Side chains at the interface of a minibinder and NadR

A tyrosine, set in a loop just ahead of a short strand, marked the site considered here on NadR, a transcription repressor from Bacillota. We will compare a series of variants of an 86-residue minibinder against it. Nothing was measured: every structure and outcome came from computational prediction.

The target sequence: MTAEERREFILKELLNGSEIISANTFAKDLDVSRQIIVGDIALLRALGYNIEATPKGYFLGEASRPSGVTKIVCSNHKKNQMMEELYTVVDNGGAILDVQIEHHLYGKLIGAMNLYSRYDIEEFAAKIKKSNAILLSGLTDGQHEHTIWCNDEKVMDRVILALQEKGLIV

The starting binder: MDENKPQTATVQEFVINGNGEFASRITFKDDDTGEETEVNLYGPLEKLGEFEEFLDKKREDKKIKASLKELKDFAKDKDIEIIVDN

The starting binder, our current lead at the outset, could not be placed reliably on the target. Round one made Q12→N in its first strand, where the glutamine had no assignable contacts. Against the current lead, predicted binding was about equivalent. The shorter amide left the placement just as uncertain, and it was not kept.

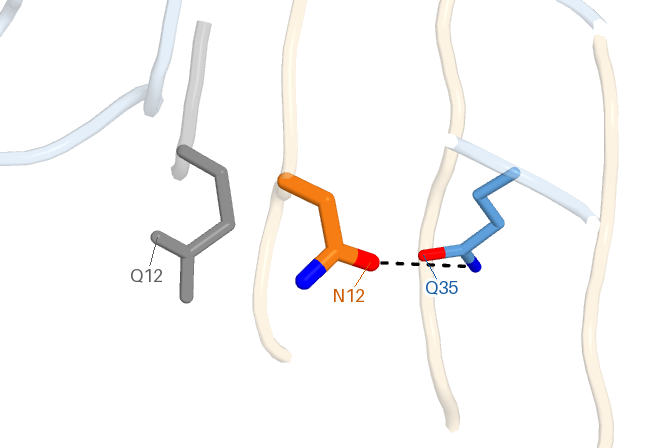
Q12→N is shown with target Q35, with the old side chain gray, the new one orange and target residues blue. Only one of the repeated predictions is pictured each time, with dashes for its possible hydrogen bonds; the text follows the consensus of the predictions, so the two can differ.

Round two made F14→E + Y42→K, putting charges in place of aromatic rings on the first and third strands, neither with known partners. This variant was modelled as a weaker binder than the current lead and was dropped. With no dependable pose, contacts could not explain why.

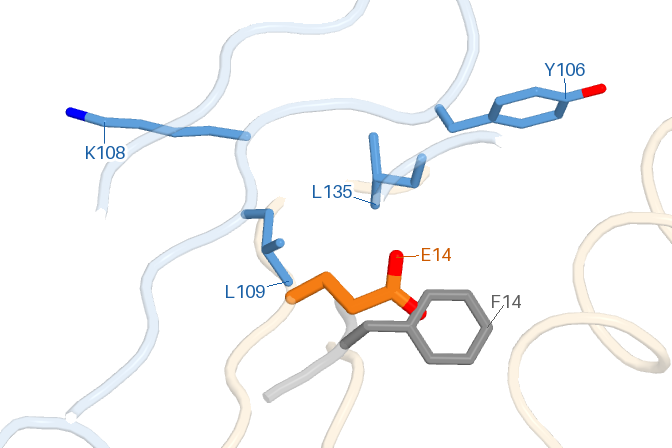
F14→E is shown with target Y106, K108, L109 and L135.

Round three made N40→Y on the third strand, again with no established contacts. The prediction was a far tighter binder, which became the current lead. A definite pose appeared, with binder Y40 hydrogen bonding to target R6 and lying against target I36, G39 and L43. Tyrosine probably suited this helical patch because its ring could cover the flat spot at the glycine while its hydroxyl reached a polar partner.

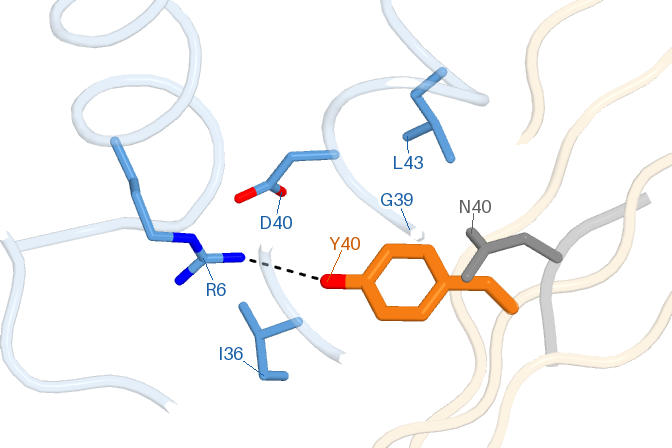
N40→Y is shown with target R6, I36, G39, D40 and L43.

Round four made E13→M + Y40→F, changing that tyrosine along with a first-strand glutamate that formed a salt bridge with target R7. Computed binding worsened sharply, and the pair was discarded. The binder no longer docked convincingly. Losing polar links to the target's arginines was a plausible cause, though neither mutation could be blamed alone.

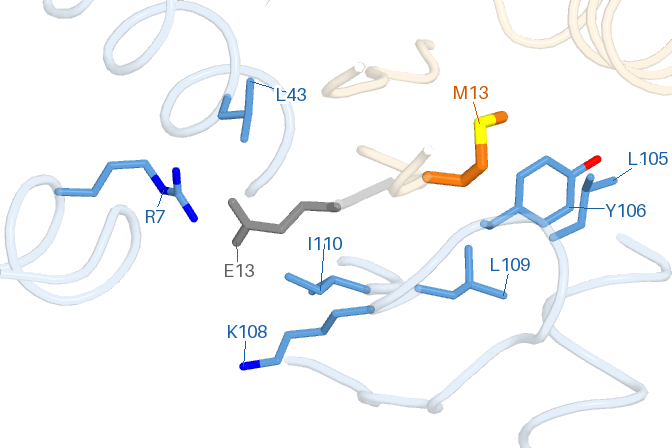
E13→M, laid onto the earlier design's pose, is shown with target R7, L43, K108 and I110.

Round five made L48→I + E52→F in the binder's first helix. Both old residues touched the site's tyrosine, target Y106, and E52 also hydrogen bonded to it. Should the binder carry this pair, its affinity was predicted to fall steeply, so the current lead stood. No reliable pose remained, perhaps because the new shapes fitted poorly around the tyrosine.

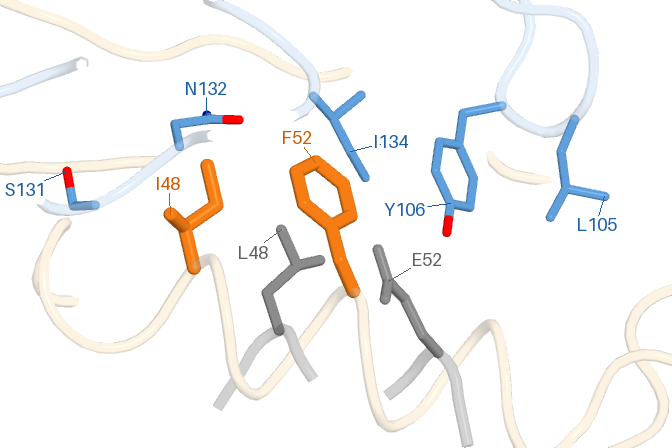
L48→I + E52→F is shown with target L105, Y106 and I134.

Round six made E52→M, replacing the same glutamate beside target Y106. Against the current lead, it was predicted to be worse and was set aside. The methionine met target Y106 and I134, and binder L55 took over from L48 against the tyrosine. The added nonpolar contact apparently did not repay the missing hydrogen bond.

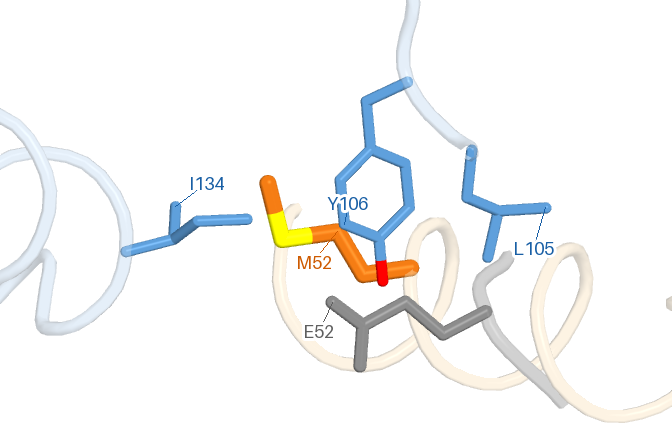
E52→M is shown with target L105, Y106 and I134.

Round seven made E13→F, at the glutamate paired with target R7. This variant was computed to be a weaker binder than the current lead and was not retained. The ring only grazed target Y106, K108 and L109, and the pose shifted. Binder Q12 and F14 lost their backbone hydrogen bonds to target K108, while binder G18 gained one to target A112. The salt bridge may have helped hold the strand in position.

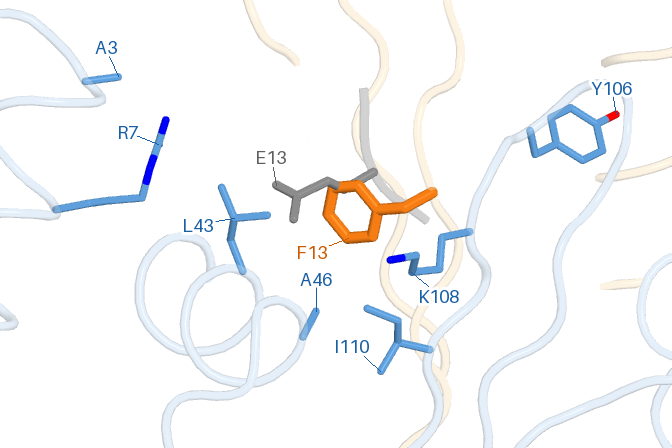
E13→F is shown with target R7, Y106, K108 and I110.

Round eight made F14→I. The phenylalanine rested on target Y106 and L109, and its backbone paired with target K108 and I110. The modelled binder was looser than the current lead, which stayed. Isoleucine preserved those contacts, so the cost may have arisen elsewhere: binder N17 lost its hydrogen bond to the backbone of target A46, and binder E38 left target I36.

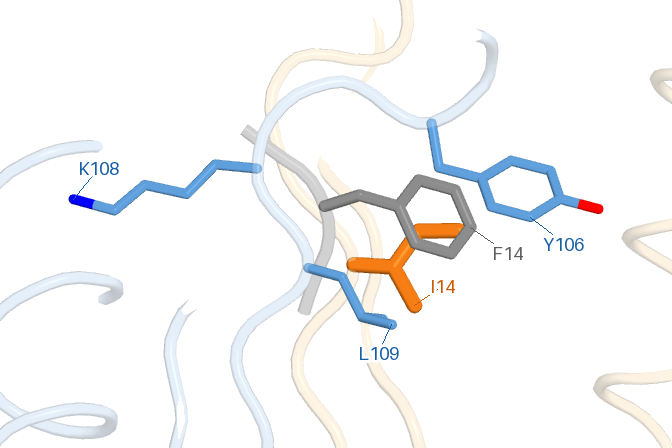
F14→I is shown with target Y106, K108 and L109.

Round nine made D85→W, at a loop aspartate that hydrogen bonded to target S33 and touched target I36. Predicted binding deteriorated greatly, and the mutation was dropped. The complex lost its defined arrangement, suggesting that a bulky ring could not stand in for a small polar group at the start of this target helix.

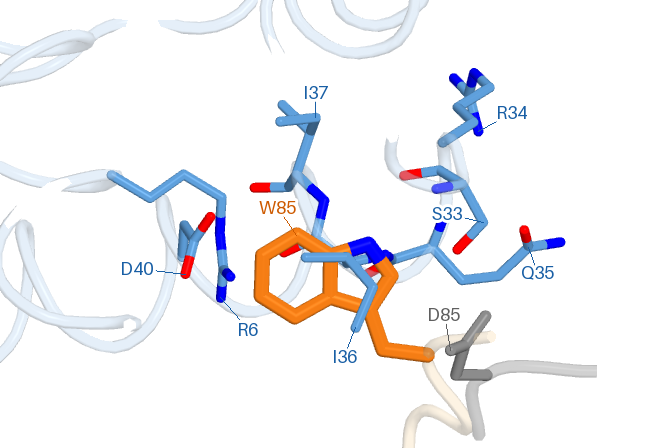
D85→W, laid onto the earlier design's pose, is shown with target S33, Q35 and I36.

Round ten made I16→L + Y40→K. Binder I16 paired its backbone with target I110 and A112 and touched target L135, while Y40 covered the helical patch. With this pair, affinity was expected to fall a long way, and the current lead remained. No trustworthy pose emerged. Lysine may have been repelled by target R6, and leucine favors strands less than isoleucine does, but their effects were not separated.

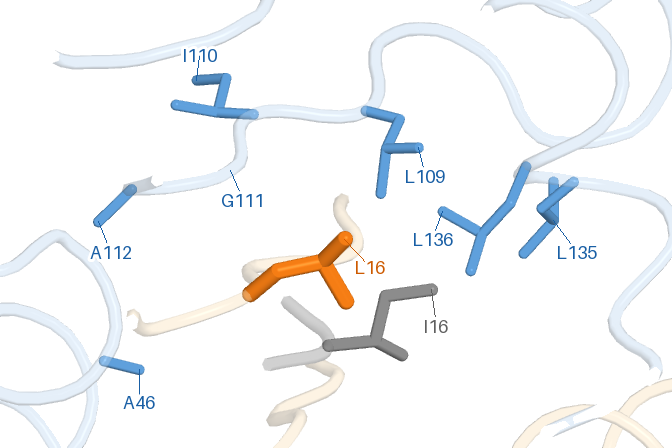
I16→L is shown with target I110, A112 and L135.

Round eleven made E52→F + R59→E, replacing the glutamate bonded to target Y106 and a loop arginine that just brushed target L105. Against the current lead, the prediction was far worse, and neither was kept. The placement became uncertain again. Both variants with phenylalanine at binder position 52 fared badly, which cast suspicion on the ring without isolating it.

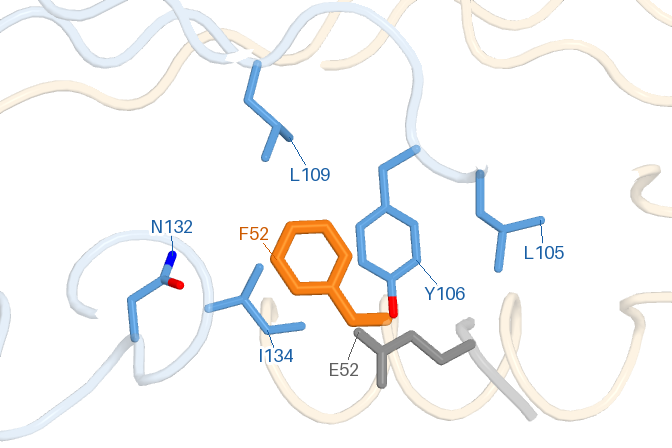
E52→F is shown with target L105, Y106, L109 and I134.

Round twelve made F14→I + E52→M, changing strand and helix residues that both touched target Y106. This variant was predicted to be a stronger binder and became the current lead, although each mutation alone had ranked worse. Binder I14 kept the old contacts, and M52 met target Y106 and I134. Binder D56 now hydrogen bonded to the tyrosine, which it had done in neither single variant. Together the mutations may have let the helix settle so that D56 replaced the bond E52 once supplied.

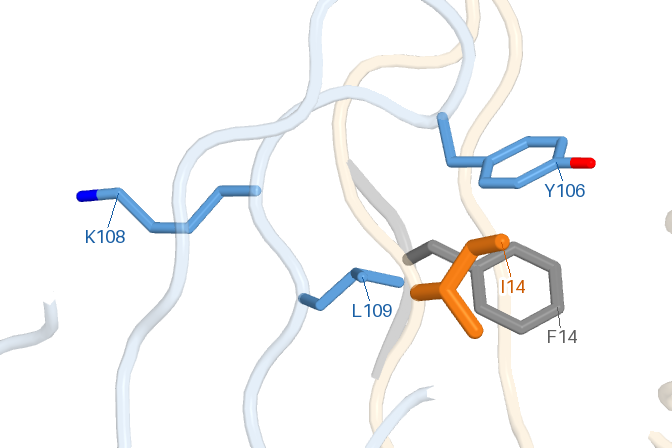
F14→I is shown with target Y106, K108 and L109.

Round thirteen made I14→A, trimming the side chain that lay on target Y106 and L109. The computed binder was looser than the current lead, so isoleucine stayed. Alanine maintained the backbone pairing but lost the packing, which suggested that the paired strands needed nonpolar support.

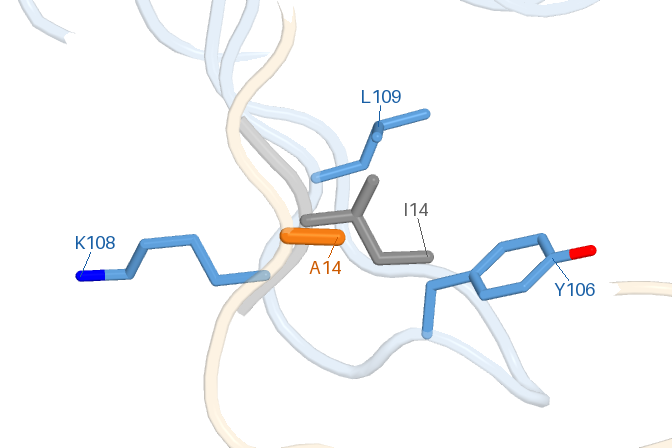
I14→A is shown with target Y106, K108 and L109.

Round fourteen made R25→K, at a second-strand arginine close to the like charge of target R7. Modelled binding worsened, and the arginine was retained. Lysine left the charges just as mismatched, and binder E38 lost contact with target I36. The contacts offered no clear explanation beyond that.

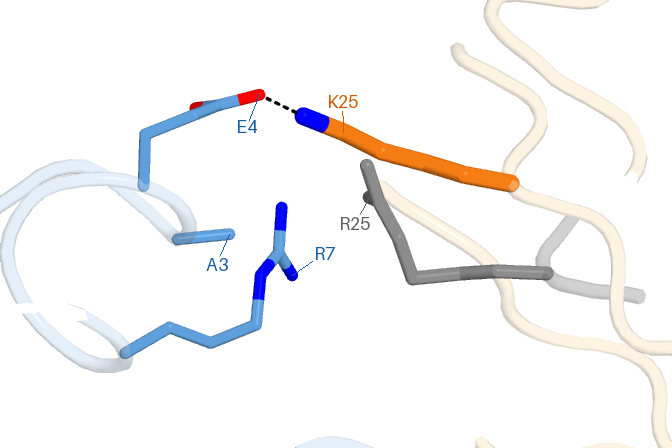
R25→K is shown with target A3, E4 and R7.

Round fifteen made I14→T, giving a hydroxyl to the branched residue against target Y106 and L109. Should the binder carry it, affinity was predicted to fall, so it was not adopted. Threonine kept the packing and added hydrogen bonds to the tyrosine's backbone. However, binder D56, M52 and I64 lost their contacts with target Y106, I134 and L105, respectively. The local gain seemed to come at the expense of the surrounding fit.

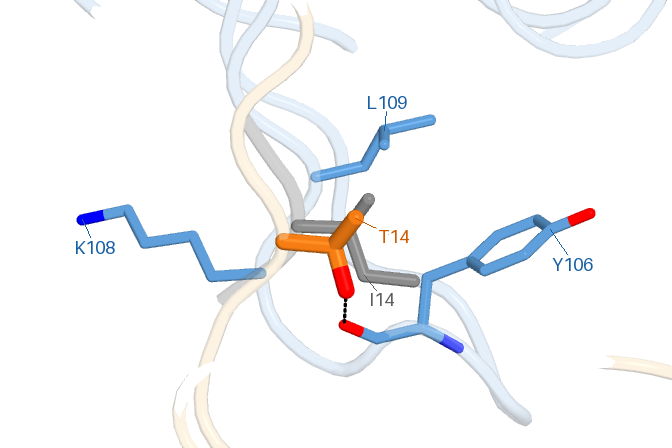
I14→T is shown with target Y106, K108 and L109.

Round sixteen made G18→L, at a loop glycine that scarcely reached target A112. Against the current lead, predicted binding was far better, and the mutation was kept. Leucine nestled against F124, K127 and I128 on a target helix. Binder N19 gained a hydrogen bond to target K127, and binder N17 regained its bond to the backbone of target A46. Covering this largely nonpolar surface probably drove the gain.

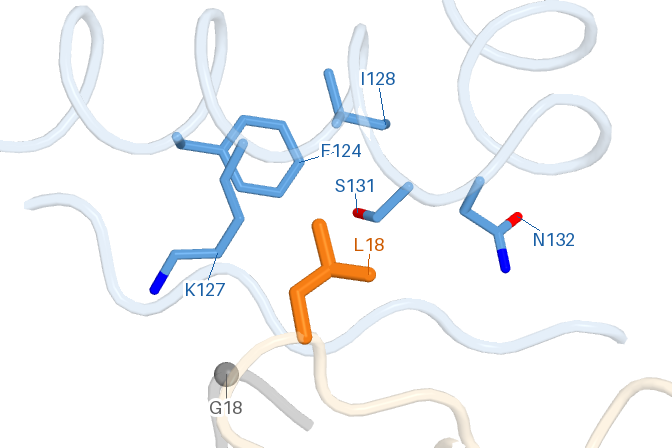
G18→L is shown with target F124, K127 and I128.

The best design overall carried F14→I + G18→L + N40→Y + E52→M. It had a confidently modelled interface and was predicted to bind far better than the start.

Its sequence: MDENKPQTATVQEIVINLNGEFASRITFKDDDTGEETEVYLYGPLEKLGEFMEFLDKKREDKKIKASLKELKDFAKDKDIEIIVDN

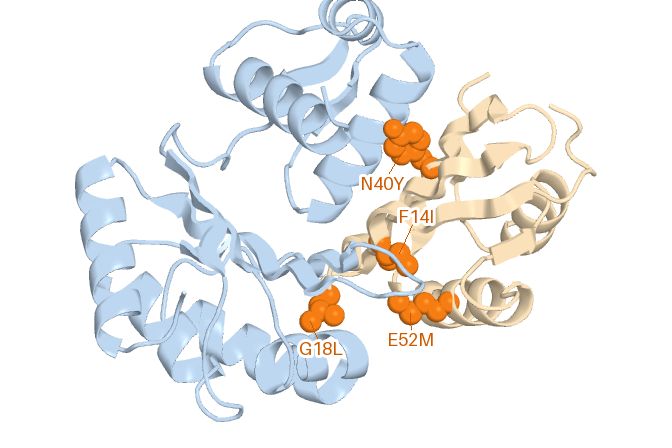
The whole final complex is shown with the target pale blue, the binder pale orange and the side chains that differ from the start as orange spheres.

So what did this target want? The predictions favored a binder strand, running through positions 12 to 16, paired with the backbone of target K108, I110 and A112. The largest gains came from tyrosine at binder position 40, covering the patch around target G39 while bonding to target R6, and from leucine at binder position 18, against target F124, K127 and I128. Around target Y106, they favored binder I14 and M52 together, with D56 supplying a hydrogen bond. They also favored keeping binder E13 opposite target R7 and binder D85 beside target S33.

They argued against large rings at binder positions 13 and 85, and possibly 52, against alanine or threonine at 14, and against lysine at 25. Both variants that replaced binder Y40 fared badly, though each carried another mutation. Finally, they cautioned against judging binder positions 14 and 52 separately, since the preferred side chain at each depended on the other.